Biochemist: An exposed methionine sits on a strand of our target, small ribosomal subunit protein bS6 from unclassified Candidatus Gracilibacteria, and a nanobody lies across it.

The target sequence is: MRQYELMMIVDPSLSAEDRTALVSEIETELSNVGAKIVETNHPGERELAYKIRGSLQGYYLLYTLEKESGDFLEAVKTFNIKPSIWRFMFVRTDA

The starting nanobody is: DVQLQASGGGSVQAGGSLRLSCVASQNISSAKYLGWYRQVPGSQRERVALILVGIPFYAGSVEGRFTISRDNAKNSIYLQMNNLKPEDSAVYYCRALYSSGYWGQGTQVTVSS

In silico complex, binder last:
């Protein structure tokens, strides 16, 4: 069992409804690639050190994940086509 | 390869302070991510603090007590730990992510009541 973190910055201007839907889509995709969410820590809206999409604000989502084997390539493809996901990064944390 | 050298751990009574340091062998100004994690035996590593896109984030259990910082000129990452509690006892690891991720060797923090 390998441990990962997923760190994301999403569009802070999303309505509460749209953000909830996006979060659900993200979590469904993580399940689809065989990742188990062990911990969720959503810091929420924060200032950015530099502009992204013309904004100095971003909405942060942080996940701790477990996954037995394989990679996140299909999740990466899915996240890359979502315009409200501005940045994301998978980081392996057990090795 | 990047080497990360962690130091500054030790034994302290509850309410005390410690400052952890982590020196990288390469320029940290290009790192995408800098952080501190901690681990107690038998558990997974837990995120304590990180700097992402220049902004610090903290675990809820340490917010207000710990401060992560960096010094690009010294290639160093710091964790100032104030008002320490026995539950903060762990091995603390620094992490830096460039194109690959690197871990420090760990430094033990022991907080006695």

How does the binder sit?

Structural biologist: Its CDRs cover that residue, Met7, and the neighboring strands and loops, while its framework meets the target's Gln3, Glu5 and Thr93. Numbering is sequential along each chain, with no antibody scheme. Every structure here is computer-generated, and every effect on binding is predicted from those models rather than measured.

Biochemist: The first round is I55V, in CDR2. The binder's Ile55 rests against the target's Glu47 and Leu48. What happens?

Structural biologist: The replacement is predicted to be advantageous, and it enters the baseline, our running best. Val55 lies against the target's Arg46 and Tyr60 instead, while the binder's Val53 gains the target's Leu48 and Ile52. The shorter side chain probably lets the loop settle differently.

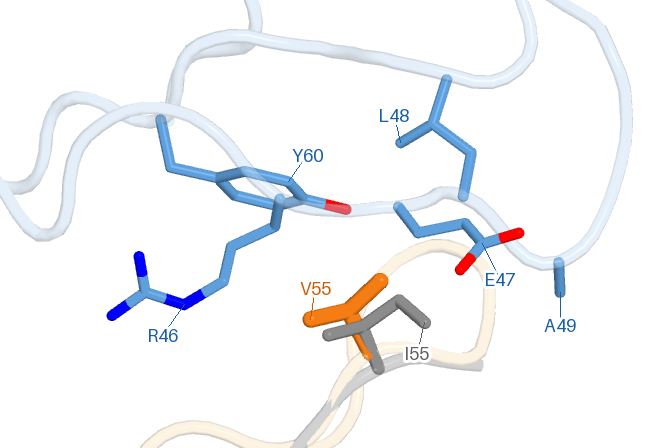
I55V beside the target's Arg46, Glu47, Leu48 and Tyr60, with the old side chain gray, the new one orange and target residues blue. Only one of the repeated predictions is pictured each time, with dashes for its possible hydrogen bonds; only those that persist from model to model count as bonds in the text.

Biochemist: What about Y33Q, in CDR1? That tyrosine now covers the target's Met7, Met89 and Val91.

Structural biologist: It is predicted to be damaging. No reliable binding arrangement emerges, but polar glutamine seems a poor substitute for a broad ring on that greasy patch.

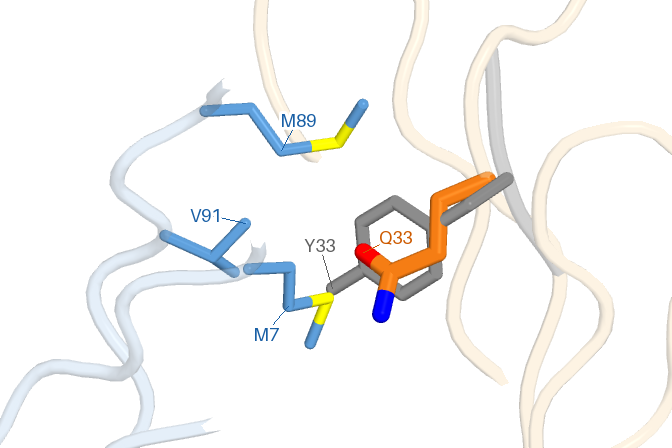
Y33Q with the target's Met7, Met89 and Val91.

Biochemist: In CDR3, Arg95 leans on the target's Val91 and hydrogen-bonds to the backbone of its Arg92. How does R95Q fare?

Structural biologist: It is predicted to be tolerated, with no real change, so the baseline stays. Gln95 only grazes those residues, suggesting that the arginine's hydrogen bond contributes little.

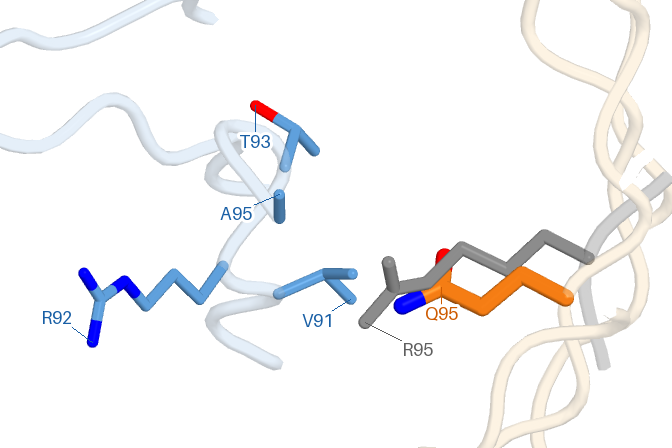
R95Q near the target's Val91 and Arg92.

Biochemist: Next is V53P. The binder's Val53 nestles among the target's Ile9, Leu48, Tyr50 and Ile52, with a backbone-to-backbone hydrogen bond to Ala49.

Structural biologist: That is predicted to be severely damaging, and the complex cannot be modelled with confidence. Proline lacks an amide hydrogen and restricts the backbone, either of which could upset that pairing.

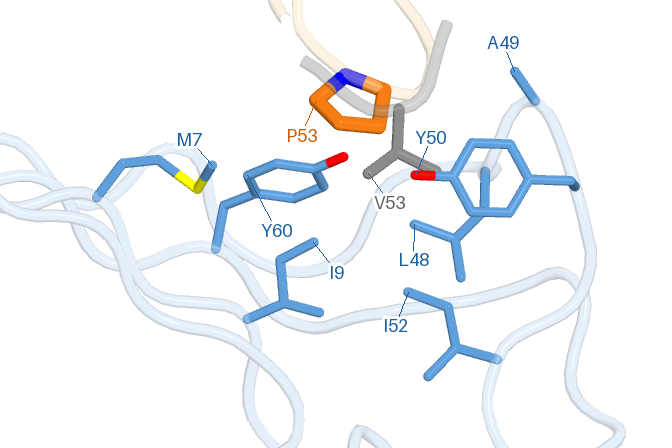
V53P with the target's Ile9, Leu48, Ala49, Tyr50 and Ile52.

Biochemist: And L52K with G54Y? The binder's Leu52 touches the target's Ile9, Tyr60 and Met89, with a backbone hydrogen bond to Tyr60. Gly54 just brushes the target's Ala49.

Structural biologist: Together they are predicted to be very damaging, leaving no trustworthy pose. Lysine may bring charge into a nonpolar spot, or tyrosine may crowd the loop. The pair cannot tell us which.

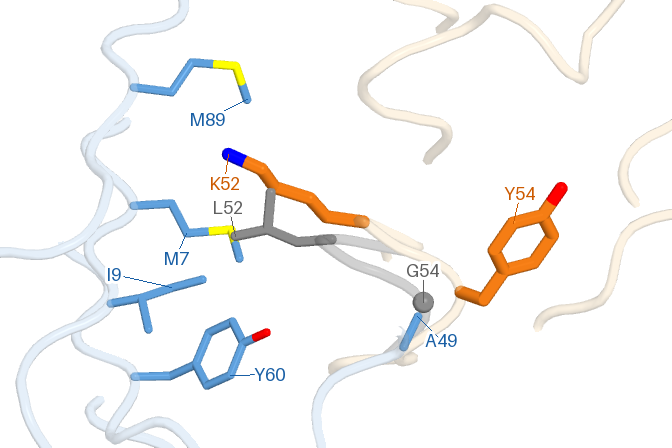
L52K and G54Y with the target's Ile9, Ala49, Tyr60 and Met89.

Biochemist: Suppose that same leucine, with those contacts, changes alone, as L52P.

Structural biologist: Again the replacement is predicted to be severely damaging, and the binder's placement is uncertain. Proline probably distorts the stretch of backbone that bonds to the target's Tyr60.

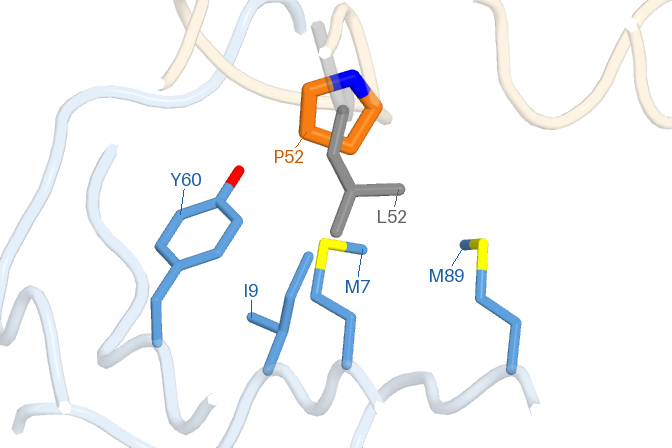
L52P with the target's Ile9, Tyr60 and Met89.

Biochemist: Farther along CDR2, Phe57 lies against the target's Pro43, Arg46 and Tyr60. What does F57P do?

Structural biologist: It is predicted to be highly damaging. There is no dependable model to inspect, but proline likely reaches too little of that surface and may bend the strand.

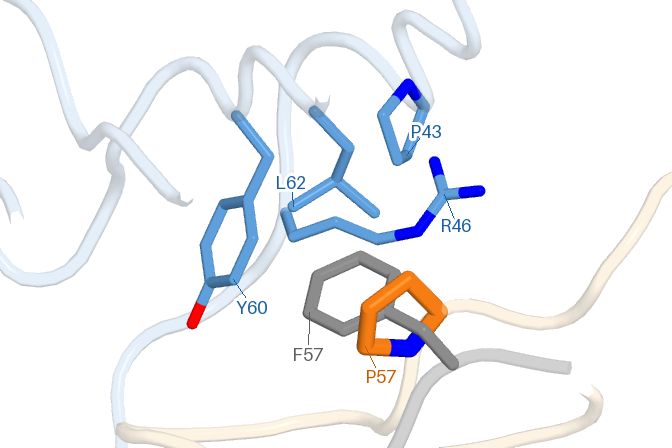
F57P with the target's Pro43, Arg46 and Tyr60.

Biochemist: Then K32T, in CDR1, where the lysine scarcely reaches the target's Met89?

Structural biologist: This one is predicted to be damaging. Threonine makes the same marginal contact, so the interface offers no explanation.

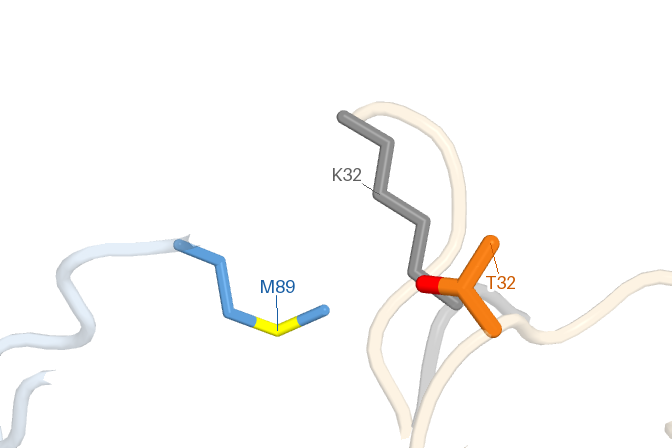
K32T near the target's Met89.

Biochemist: How about R95P? The baseline still has the arginine against the target's Val91 and the backbone of Arg92.

Structural biologist: Proline there is predicted to be severely damaging, with no convincing pose. Since glutamine is tolerated, I suspect disruption of the binder's backbone more than loss of the arginine's contacts.

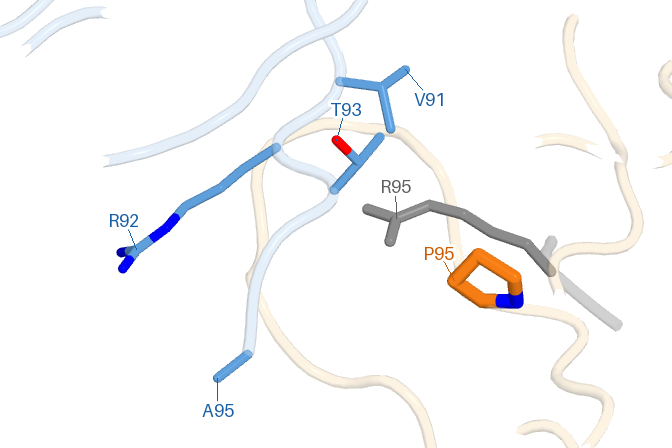
R95P near the target's Val91 and Arg92.

Biochemist: This round combines L52V and R95L. So the leucine on the target's Ile9, Tyr60 and Met89 shrinks, and the arginine on its Val91 turns nonpolar.

Structural biologist: The pair is predicted to be strongly advantageous, and both join the baseline. Val52 trades the target's Ile9 for Met7, keeping Met89, Tyr60 and the backbone bond. Leu95 rests on Val91 without the bond to Arg92. Elsewhere, the binder's Tyr33 gains a hydrogen bond to the target's Glu5, its Phe57 reaches Met7, and its Arg47 meets Leu62. The whole face may seat more snugly, but neither replacement can take the credit alone.

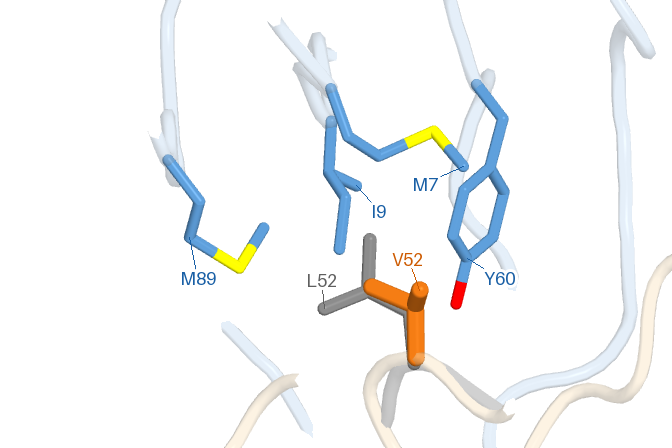
L52V with the target's Met7, Ile9, Tyr60 and Met89.

Biochemist: Tyr33 now bonds to the target's Glu5 besides covering Met7, Met89 and Val91. What comes of Y33P?

Structural biologist: It is predicted to be very damaging. Pro33 keeps only Met7, and the binder's Val52 and Phe57 lose that methionine. The tyrosine appears both to span the patch and to support its neighbors' packing.

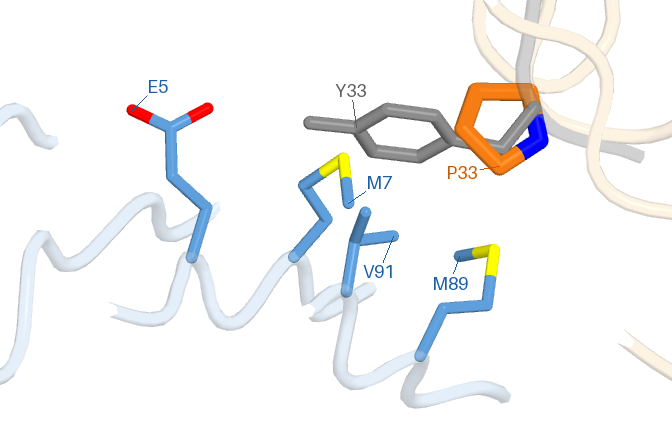
Y33P with the target's Glu5, Met7, Met89 and Val91.

Biochemist: K32E reverses the charge of the lysine that skims the target's Met89. With what result?

Structural biologist: It is predicted to be advantageous and is carried forward. Glu32 forms a salt bridge with the target's Arg87, and both presses against and hydrogen-bonds to its Tyr50. A carboxylate plausibly complements an arginine that lysine would repel.

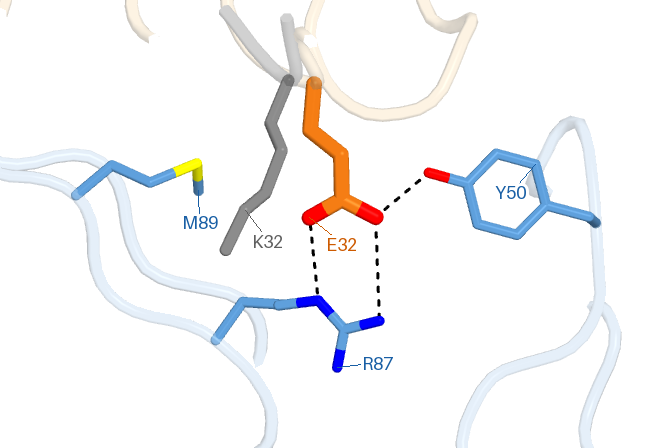
K32E with the target's Tyr50, Arg87 and Met89.

Biochemist: And E32L, replacing that partner of the target's Tyr50 and Arg87?

Structural biologist: Leucine is predicted to be damaging. It has only glancing contact with those residues and Met89, which supports the idea that glutamate's polar interactions matter.

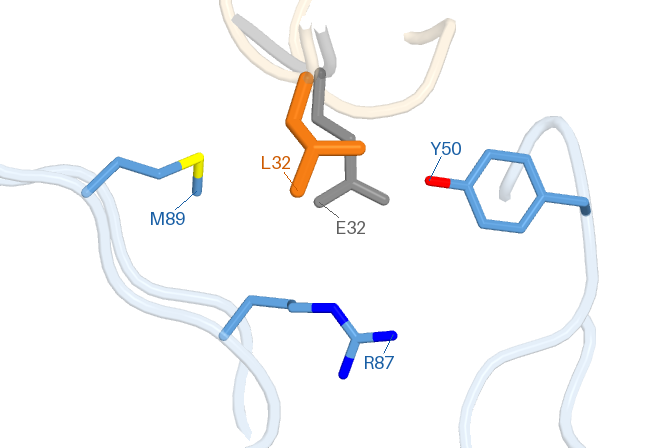
E32L with the target's Tyr50, Arg87 and Met89.

Biochemist: V52I adds one carbon to the valine that sits on the target's Met7, Tyr60 and Met89. Does it matter?

Structural biologist: Yes, it is predicted to be severely damaging. The isoleucine keeps Met7, Tyr60 and the backbone bond but loses Met89. The binder's Phe57, Leu97 and Trp103 also lose the target's Met7, Val91 and Thr93, respectively. A little extra bulk may shift the entire face.

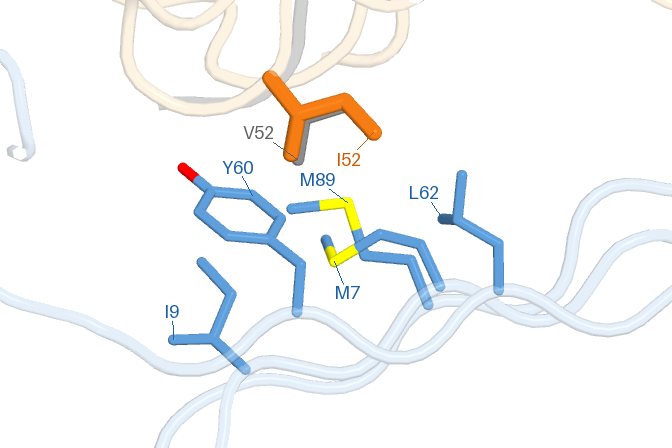
V52I with the target's Met7, Tyr60 and Met89.

Biochemist: Consider V53M with V55W. Val53 touches the target's Ile9, Leu48, Tyr50 and Ile52, and Val55 its Arg46 and Tyr60.

Structural biologist: The combination is predicted to be highly damaging. Met53 keeps the backbone bond to the target's Ala49 but loses Leu48, and Trp55 exchanges Tyr60 for Glu47. The binder's Glu32 also loses its salt bridge. The loop is probably overfilled, though either replacement could be responsible.

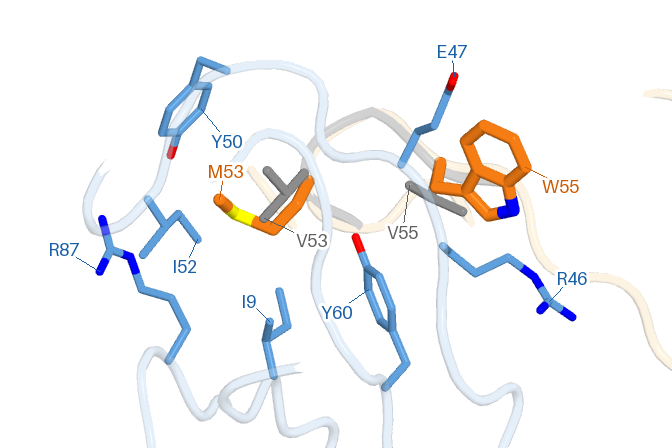
V53M and V55W with the target's Ile9, Arg46, Glu47, Tyr50, Tyr60 and Arg87.

Biochemist: What of F57L? The ring currently meets the target's Met7, Pro43 and Tyr60.

Structural biologist: It is predicted to be tolerated, making essentially no difference, and the baseline keeps phenylalanine. Leucine reaches the same residues, while some framework and CDR3 contacts rearrange. A sizeable nonpolar side chain seems sufficient, aromatic or not.

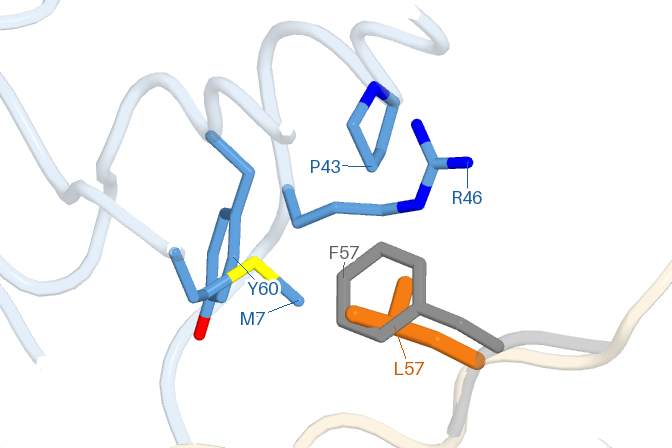
F57L with the target's Met7, Pro43 and Tyr60.

Biochemist: Now Y33L with V52R. Both old residues touch the target's Met7 and Met89, with Tyr33 also on Glu5 and Val91, and Val52 on Tyr60.

Structural biologist: These are predicted to be severely damaging together. Leu33 loses Glu5 and Val91. Arg52 keeps the backbone bond to Tyr60 but no longer packs against it, and the binder's Glu32 loses its bonds to the target's Tyr50 and Arg87. A long, charged residue likely fits badly here, though the missing tyrosine may contribute too.

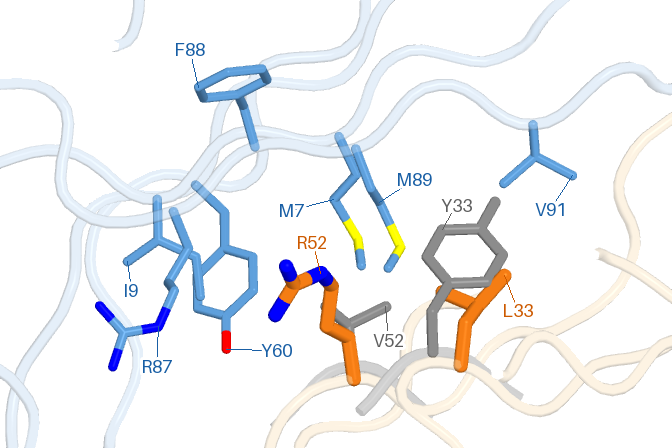
Y33L and V52R with the target's Met7, Tyr60, Arg87, Met89 and Val91.

Biochemist: And V52M alone, at that site between the target's Met7, Tyr60 and Met89?

Structural biologist: Methionine is predicted to be very damaging, even though it retains valine's contacts and adds the target's Ile9. The contacts do not explain that, although a preference for a compact residue would fit the isoleucine result.

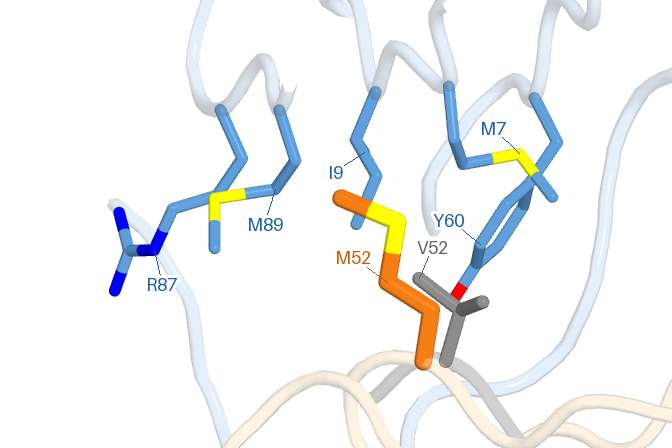
V52M with the target's Met7, Ile9, Tyr60 and Met89.

Biochemist: What about Y33L with L97I? Tyr33 spans the target's Glu5, Met7, Met89 and Val91, and CDR3's Leu97 shares Met89 and Val91.

Structural biologist: That pairing is predicted to be damaging. Each new side chain touches only Met89, and the framework contacts shift. Thinner coverage of the nonpolar patch is a plausible cause, but the two effects cannot be separated.

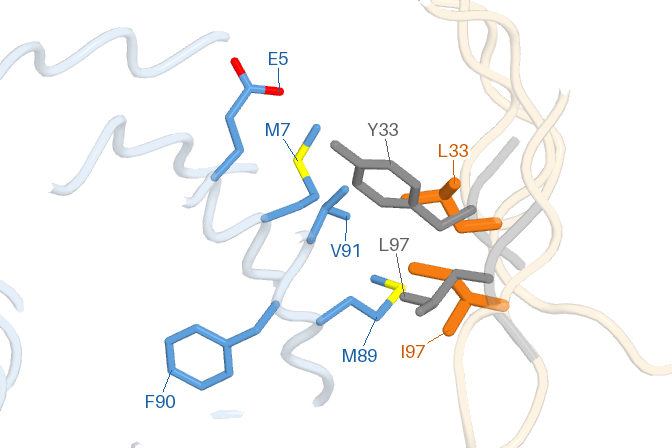
Y33L and L97I with the target's Glu5, Met7, Met89 and Val91.

Biochemist: Which design comes out best overall?

Structural biologist: The one carrying K32E, L52V, I55V and R95L. It is predicted to be strongly advantageous relative to the start, and its interface is modelled with confidence.

Its sequence is: DVQLQASGGGSVQAGGSLRLSCVASQNISSAEYLGWYRQVPGSQRERVALIVVGVPFYAGSVEGRFTISRDNAKNSIYLQMNNLKPEDSAVYYCLALYSSGYWGQGTQVTVSS

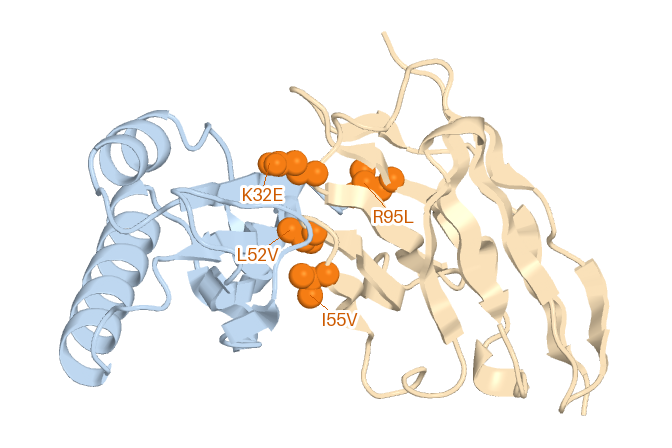
The whole final complex, with the target pale blue, the binder pale orange and side chains that differ from the start as orange spheres.

Biochemist: So what does this target want from a binder?

Structural biologist: The predictions favor close nonpolar coverage of its Met7, Met89, Val91 and Tyr60, with polar partners at the edges. On the binder, that means tyrosine at 33, spanning the patch and bonding to the target's Glu5, and glutamate at 32, facing its Tyr50 and Arg87. In CDR2 they favor compact valines at 52, 53 and 55, with backbone bonds from 52 and 53 to the target's Tyr60 and Ala49, and phenylalanine or leucine at 57.

Leucines at 95 and 97 cover the target's Val91, though the gain with Leu95 is seen only alongside Val52. The framework's Tyr37 and Arg47 engage the target's Glu5 but are never varied.

The predictions argue against proline at binder positions 33, 52, 53, 57 and 95, against giving up Tyr33 or Glu32, and against enlarging Val52 or the Val53 and Val55 pair, even where a bigger side chain touches more of the target.